# Designing a nanobody against ferrous iron transport protein A

Target, ferrous iron transport protein A: MRLCEVEPGRSVRVKRITGGPVGRFMEMGLLPGTEVKVVKRAPLGDPIEVIVRGYRLSLRLEEAKYLEVE

Starting nanobody, numbered sequentially along its chain: QVQLQESGGGLEQPGGSLRLSCATSGVDYDRTFLGWYRQAPGKQRELVATFGRDDVIIYADFVEGRFTISRDNAKNTVYLQMNGLRPEDTAVYYCHAVDNDESRPPPPHYWGQGTQVTVSS

Structure prediction before any mutation:
Amino acid sequence: MRLCEVEPGRSVRVKRITGGPVGRFMEMGLLPGTEVKVVKRAPLGDPIEVIVRGYRLSLRLEEAKYLEVE
Amino acid sequence: QVQLQESGGGLEQPGGSLRLSCATSGVDYDRTFLGWYRQAPGKQRELVATFGRDDVIIYADFVEGRFTISRDNAKNTVYLQMNGLRPEDTAVYYCHAVDNDESRPPPPHYWGQGTQVTVSS
């Protein structure tokens, strides 16, 4: 399952980074083993807001599709 | 406290090989991801490869199977074996660490001084 497919309110764990802006993922702490909670989607469905270690960040679906989660 | 020191850069011919080393200290190896970035003149710094605790996380697409990242825990060193070198691989190569410390959001990042790799055209 990819992060872009996770319903708001759910917590998942990053399993693998499959591509995309990997440097940005690492800067934001979106690393394998990290828990991510999907908080909400913007009114148009993109971007999504997530919580990583108690801080919030916004991800576009184009970015989130590169994060495999479980 | 965290220190990263690169070595092994140099001048090579196309098709040649180099092995970069990054000596590390002050790193919590159970939670720190180690890797390599590069920066060519006039370009943005870009990811080359990242190694997690026990295995490779990712290689950049331009690596095309030519480079191998590895870690020797006994020597506190991460390596980049570079084969099939091309002129476009010419850059300063930086060792990089991201400490996945849960008490410090966002996780802190650390950089070495860089080692020059030059591939003649």

All structures and binding effects described here are computed predictions, not measurements.

## CDR3 and its neighbours around target L31

Q: Is swapping N to D at position 100 and P to S at 107 in the binder a neutral change for binding?

A: No, it is predicted to be detrimental. In the parent, meaning the best design so far, binder N100 rests against target L31 and hydrogen-bonds to target R53, while binder P107 covers target G29. The mutant cannot be placed reliably, so its contacts are unknown. The starting design remains the parent.

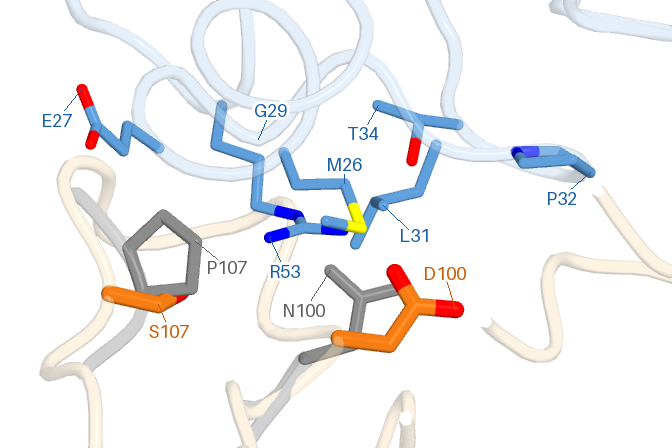
N to D at 100 and P to S at 107, overlaid on the parent's pose, with old side chains gray, new ones orange and target residues, including G29, L31 and R53, blue. Dashes in these pictures mark polar contacts in a single prediction; the description keeps to bonds found in a majority of the models.

Q: Which tag fits F to Y at position 33 with I to F at 58: better, worse or tie?

A: A predicted tie, so the parent stays. Binder F33 lies against target L31 and P32, and binder I58 against target I17 and V22. Both swaps keep large side chains that could suit this nonpolar surface, although the mutant's binding mode is uncertain.

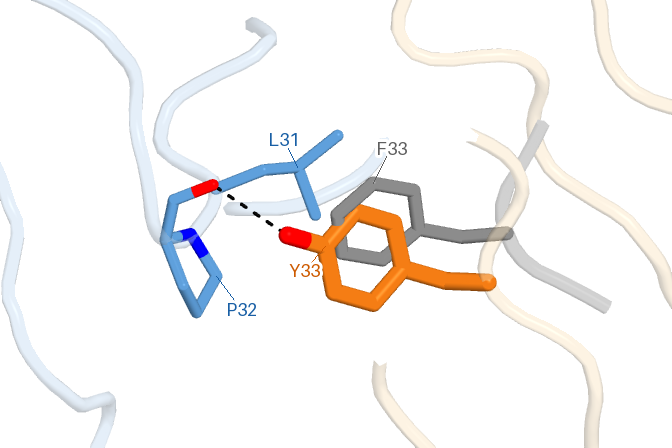
F to Y at 33, beside target L31 and P32.

Q: Good or bad for binding: V to T at position 98, N to Q at 100 and P to E at 107?

A: Bad, by prediction. Binder V98 and N100 both touch target L31 in the parent. Threonine adds polarity there, glutamine adds length, and glutamate replaces the ring over target G29 with a charge. Without a dependable pose, none can be singled out.

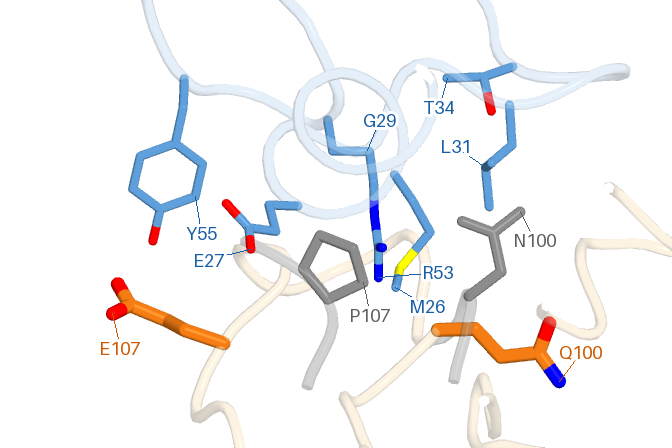
N to Q at 100 and P to E at 107, near target G29, L31 and R53.

Q: What do F to Y at position 33, V to T at 98 and D to P at 101 do to the strength of the complex?

A: They are expected to weaken it. Binder F33 and V98 share target L31, while binder D101 only grazes target R53. A polar threonine or a loop constrained by proline could be costly, but there is no trustworthy geometry to check.

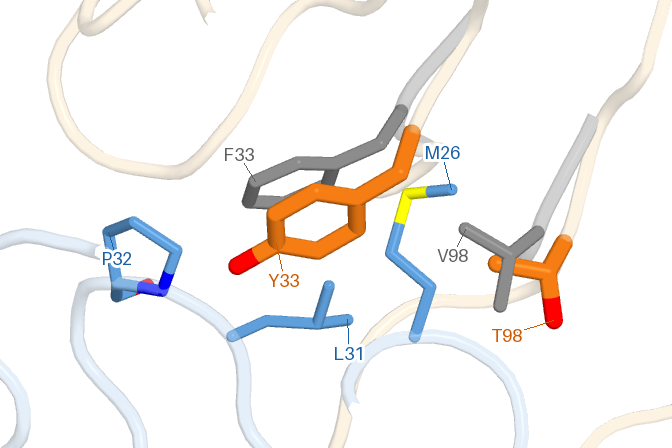
F to Y at 33 and V to T at 98, overlaid on the parent's pose by target M26, L31 and P32.

Q: With N to Y at position 100 and P to Y at 107, does the mutant gain or lose affinity?

A: It loses predicted affinity. Two bulky rings may fit poorly where smaller residues meet target L31, R53 and G29, though their placement is unresolved. Every mutant so far that replaces binder N100 also replaces P107, so the two effects cannot be separated.

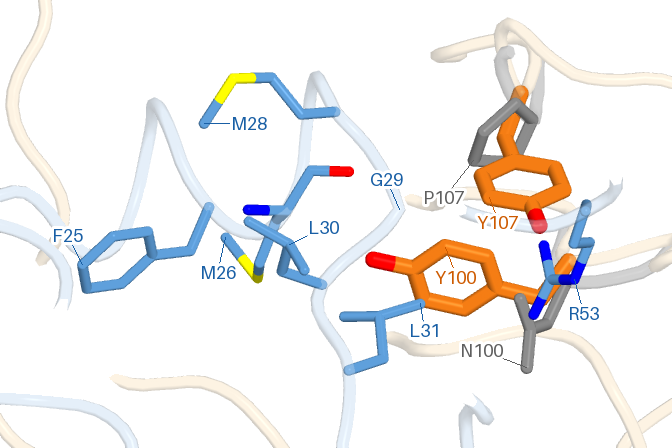
N to Y at 100 and P to Y at 107, overlaid on the parent's pose near target G29, L31 and R53.

Q: Is binding indifferent to T to F at position 50, E to W at 102 and P to F at 105?

A: No, the modelled effect is harmful. In the parent, binder T50 touches target M26, binder P105 sits against target R53 and Y55, and binder E102 hardly reaches that arginine. Three large aromatics offer more surface to bury but yield no convincing pose, perhaps for lack of room.

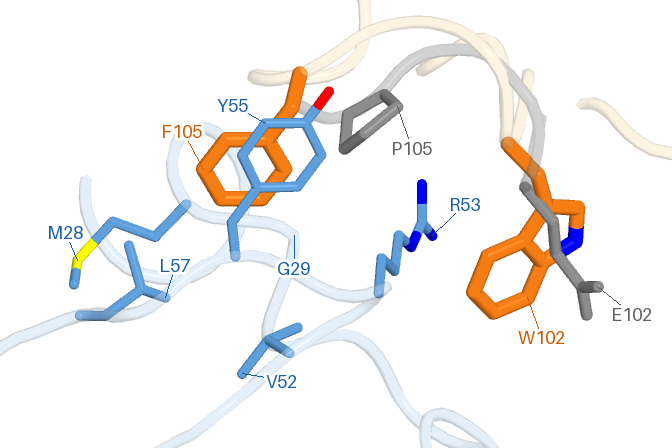
E to W at 102 and P to F at 105, near target V52, R53 and Y55.

Q: Better, worse or tie: F to Y at position 33 with E to Q at 102?

A: Better, by prediction, and this mutant becomes the parent. Binder Y33 keeps target P32 but lets go of L31. Where glutamate only brushed target R53, binder Q102 lies against target T34 and hydrogen-bonds to it, a natural pairing of amide and hydroxyl. Binder H96 also gains contact with target M26, and the backbone of binder R104 hydrogen-bonds to target R53. Glutamine is a plausible contributor, but neither swap is tested alone.

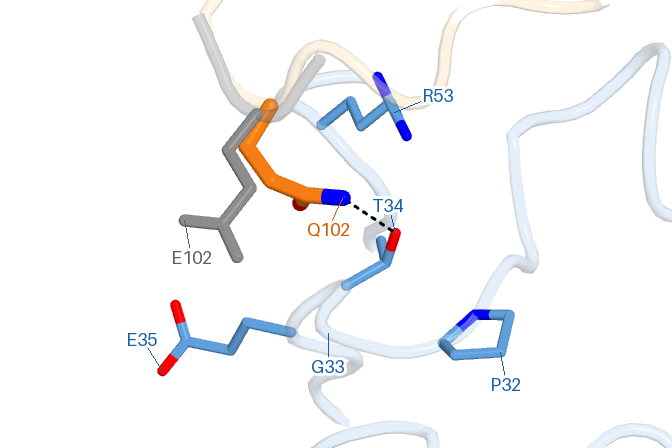
E to Q at 102, with the old binder overlaid on the new pose, near target T34 and R53.

## The surface around target M26 and P32

Q: Are T to I at position 50, P to G at 107 and H to N at 109 good or bad for binding?

A: Very bad, the prediction says. Binder T50 touches target M26, binder P107 spans target G29 and R53, and binder H109 contacts target M26 and E27 while hydrogen-bonding to the M26 backbone. Glycine may loosen the loop and asparagine may cover less surface, but the mutant has no reliable pose.

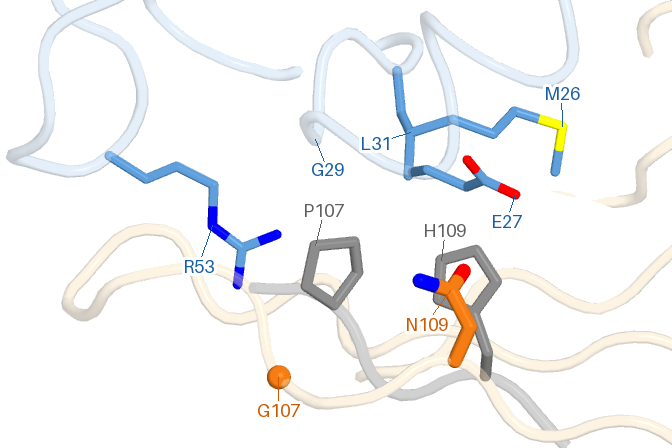
P to G at 107 and H to N at 109, near target M26, E27, G29 and R53.

Q: How do Y to D at position 33 and V to I at 98 affect the strength of the complex?

A: They weaken it in the model. The parent sets Y33 against target P32, and its V98 against target M26 and L31. The new contacts are uncertain, but trading a ring for a carboxylate beside this hydrophobic patch probably carries a cost, since charged groups resist losing their water.

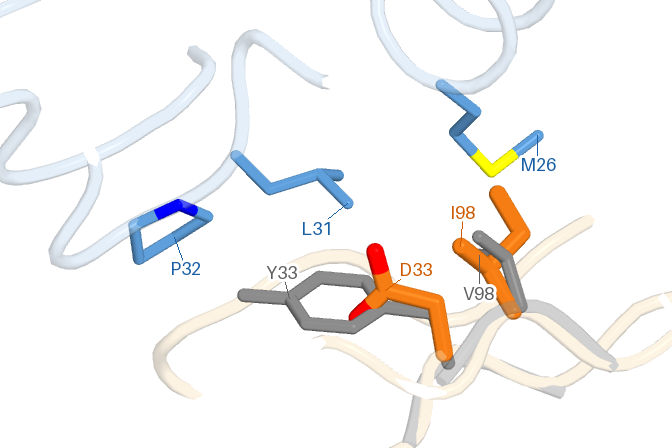
Y to D at 33 and V to I at 98, overlaid on the parent's pose by target M26, L31 and P32.

Q: Is affinity gained or lost with Y to W at position 33, I to Y at 58 and P to K at 106?

A: A gain is predicted, and all three swaps carry forward. Binder W33 spreads its larger ring over target I17, M26, L31 and P32, where tyrosine reached only P32. Binder Y58 keeps target V22, exchanges G19 for I17, and hydrogen-bonds to the I17 backbone. Binder K106 lies against target Y55, whereas proline scarcely met target E27.

Elsewhere, binder L47 gains target M26, while binder P105 and H109 lose their packing against target R53 and E27, respectively. Fuller coverage of the nonpolar patch may explain the result, but the credit belongs to the set.

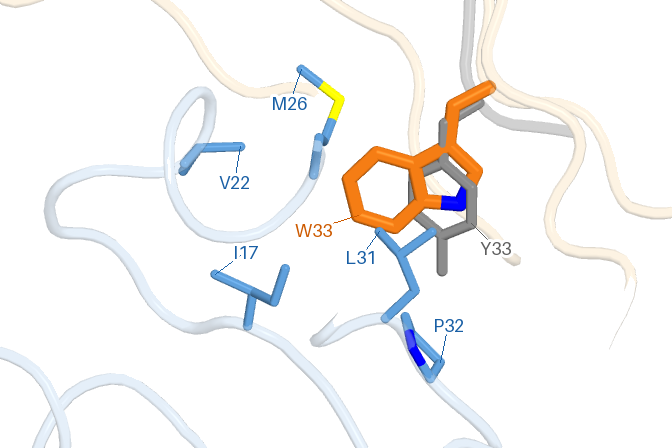
Y to W at 33, among target I17, V22, M26, L31 and P32.

Q: Is R to K at the binder's own position 53, in CDR2, neutral for binding?

A: No, it is computed to be beneficial, and lysine joins the parent. Both side chains are positive and both rest on target P32, while binder Q102 picks up a contact with target G33. This lone swap earns the credit, though such similar contacts do little to explain why.

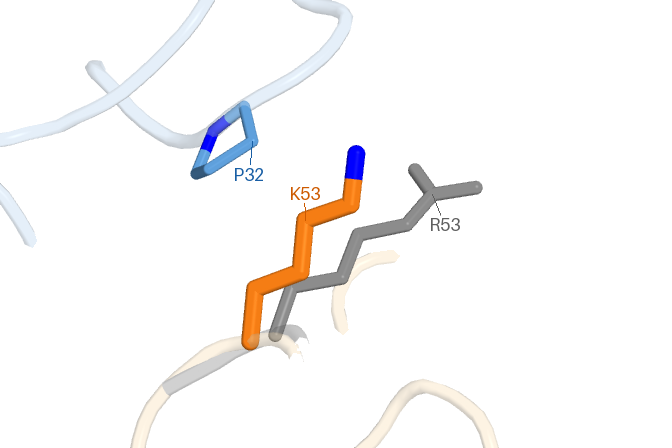
R to K at binder position 53, beside target P32.

Q: How would you tag W to Y at position 33, Y to I at 58, V to L at 98 and K to R at 106: better, worse or tie?

A: Worse, by a wide predicted margin. Binder Y33 hydrogen-bonds to the backbone of target P32 but gives up I17 and M26. Binder I58 lacks the hydrogen bond to target I17, and binder R106 leaves target Y55. Binder L98 adds target L31, while framework residues Y37 and L47 lose target M26, and L47 loses target G23 too. The losses are too scattered to pin on one swap.

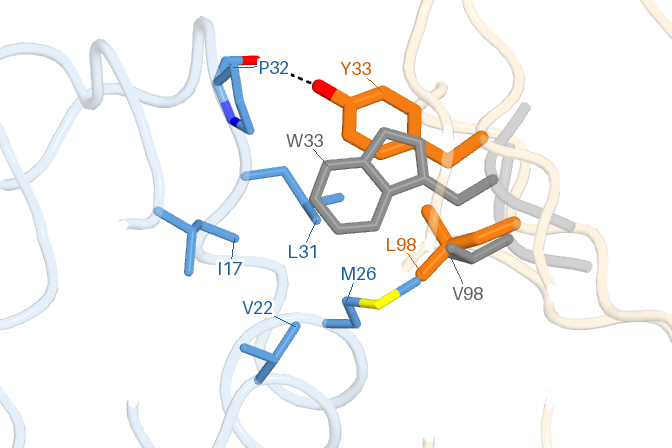
W to Y at 33 and V to L at 98, among target I17, M26, L31 and P32.

Q: Good or bad for binding: V to L at position 98 with R to L at 104?

A: Bad, as modelled, despite some added contacts. Binder L98 reaches target L31 as well as M26, and the backbone of binder L104 hydrogen-bonds to target R53, which the old residue only skimmed. The same framework contacts with target M26 and G23 disappear again. Leucine at 98 may shift how the binder sits, but that need not be what causes the decline.

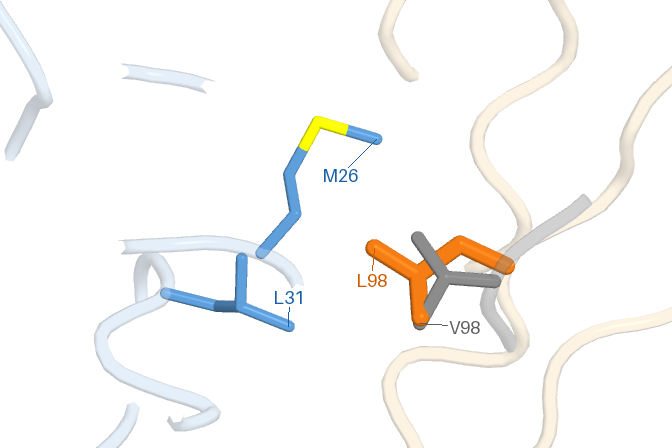
V to L at 98, beside target M26 and L31.

## The polar rim: target E27, T34 and R53

Q: What happens to the strength of the complex with N to V at position 100, Q to N at 102 and P to W at 105?

A: It is predicted to drop sharply. In this parent, binder N100 hydrogen-bonds to the backbone of target P32, binder Q102 bonds to target T34, and binder P105 is marginal at target R53. Valine's side chain cannot hydrogen-bond, asparagine may fall short and tryptophan adds bulk. These remain guesses, since no clear pose emerges.

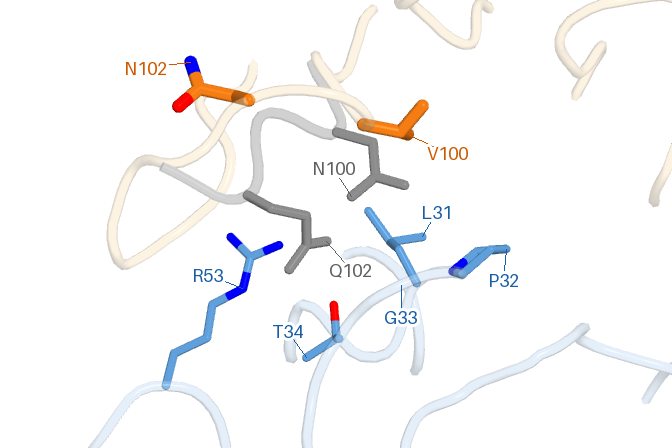
N to V at 100 and Q to N at 102, overlaid on the parent's pose near target L31, P32 and T34.

Q: Does the binder gain or lose affinity with K to V at position 53, Q to Y at 102 and K to Y at 106?

A: It is expected to lose a great deal. The parent's K53 meets target P32, its Q102 meets target G33 and T34, and its K106 meets target Y55. Branched or aromatic replacements may follow this surface less easily than slender, flexible chains, but their positions are unsettled.

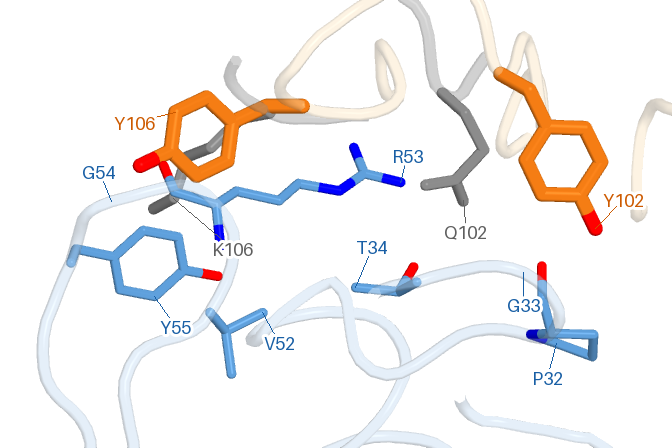
Q to Y at 102 and K to Y at 106, overlaid on the parent's pose near target G33, T34 and Y55.

Q: Are N to D at position 100, D to S at 101, R to K at 104 and P to A at 105 together neutral for binding?

A: No, they are strongly detrimental in the prediction, and the parent stands. Binder N100 engages target L31 and P32, but the other three only graze target R53. Residues with little contact may still shape the loop, although the mutant's uncertain placement leaves this open.

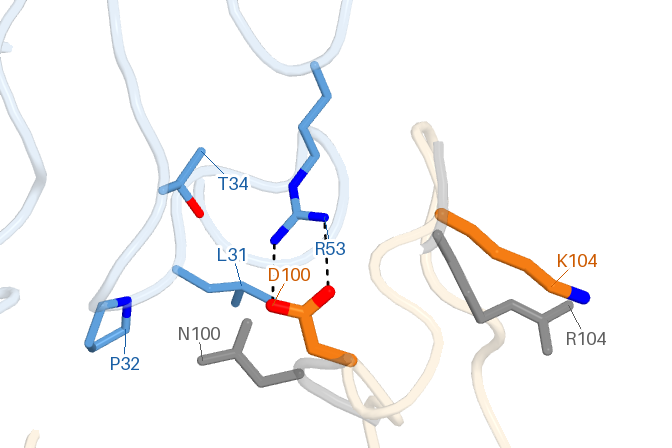
N to D at 100 and R to K at 104, near target L31, P32, T34 and R53.

Q: Better, worse or tie: W to Y at position 33, V to L at 98, N to D at 100 and H to K at 109?

A: Better, as computed, and all four swaps are kept. Binder D100 stays on target L31 and trades the hydrogen bond to the P32 backbone for a salt bridge with target R53. Binder K109 gives up histidine's hold on target M26 for a salt bridge with target E27. Binder Y33 retains only target M26 and L31, while binder L98 touches target E27 as well as M26. New hydrogen bonds link binder H96 to target E27 and the backbone of binder P105 to target R53.

The framework contacts with target M26 and G23 vanish here too, so losing them is tolerable. Binder Y33, L98 and D100 have each appeared in poorer mutants, which suggests that context matters. The two charge pairs may work together, but no mutant isolates either.

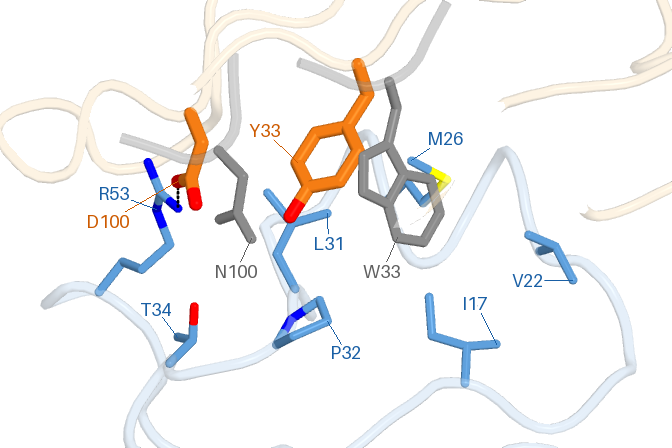
W to Y at 33 and N to D at 100, among target M26, L31, P32 and R53.

## The interface as a whole

This last mutant is the best overall, with a confidently modelled interface and far better predicted binding than the start.

Final design: QVQLQESGGGLEQPGGSLRLSCATSGVDYDRTYLGWYRQAPGKQRELVATFGKDDVIYYADFVEGRFTISRDNAKNTVYLQMNGLRPEDTAVYYCHALDDDQSRPKPPKYWGQGTQVTVSS

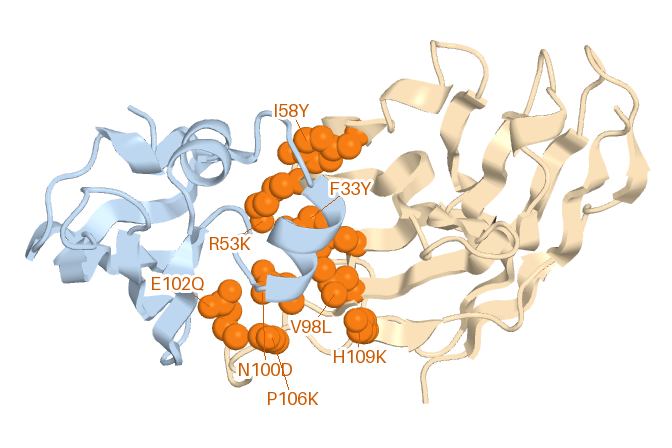
The final complex, with the target pale blue, the binder pale orange and side chains that differ from the start as orange spheres.

The predictions favor hydrophobic cover bordered by matched polar groups. An aromatic at binder position 33, tyrosine or tryptophan depending on its neighbours, covers target M26 and L31, with an aliphatic residue at 98 also on M26. Binder L47 and Y58 cover target V22, and that tyrosine also bonds to the backbone of target I17. At binder position 53, lysine is preferred to arginine against target P32, the only preference tested alone.

Around the rim, the favored design puts an acid at 100 opposite target R53, lysine at 109 and histidine at 96 opposite target E27, glutamine at 102 on target T34, and lysine at 106 along target Y55. The CDR3 backbone holds target R53 through binder positions 101, 104 and 105.

The predictions discourage replacing binder P105 or P107, putting aspartate at 33 or threonine at 98, and loading CDR3 with aromatics, although each of these warnings comes from swaps made in combination.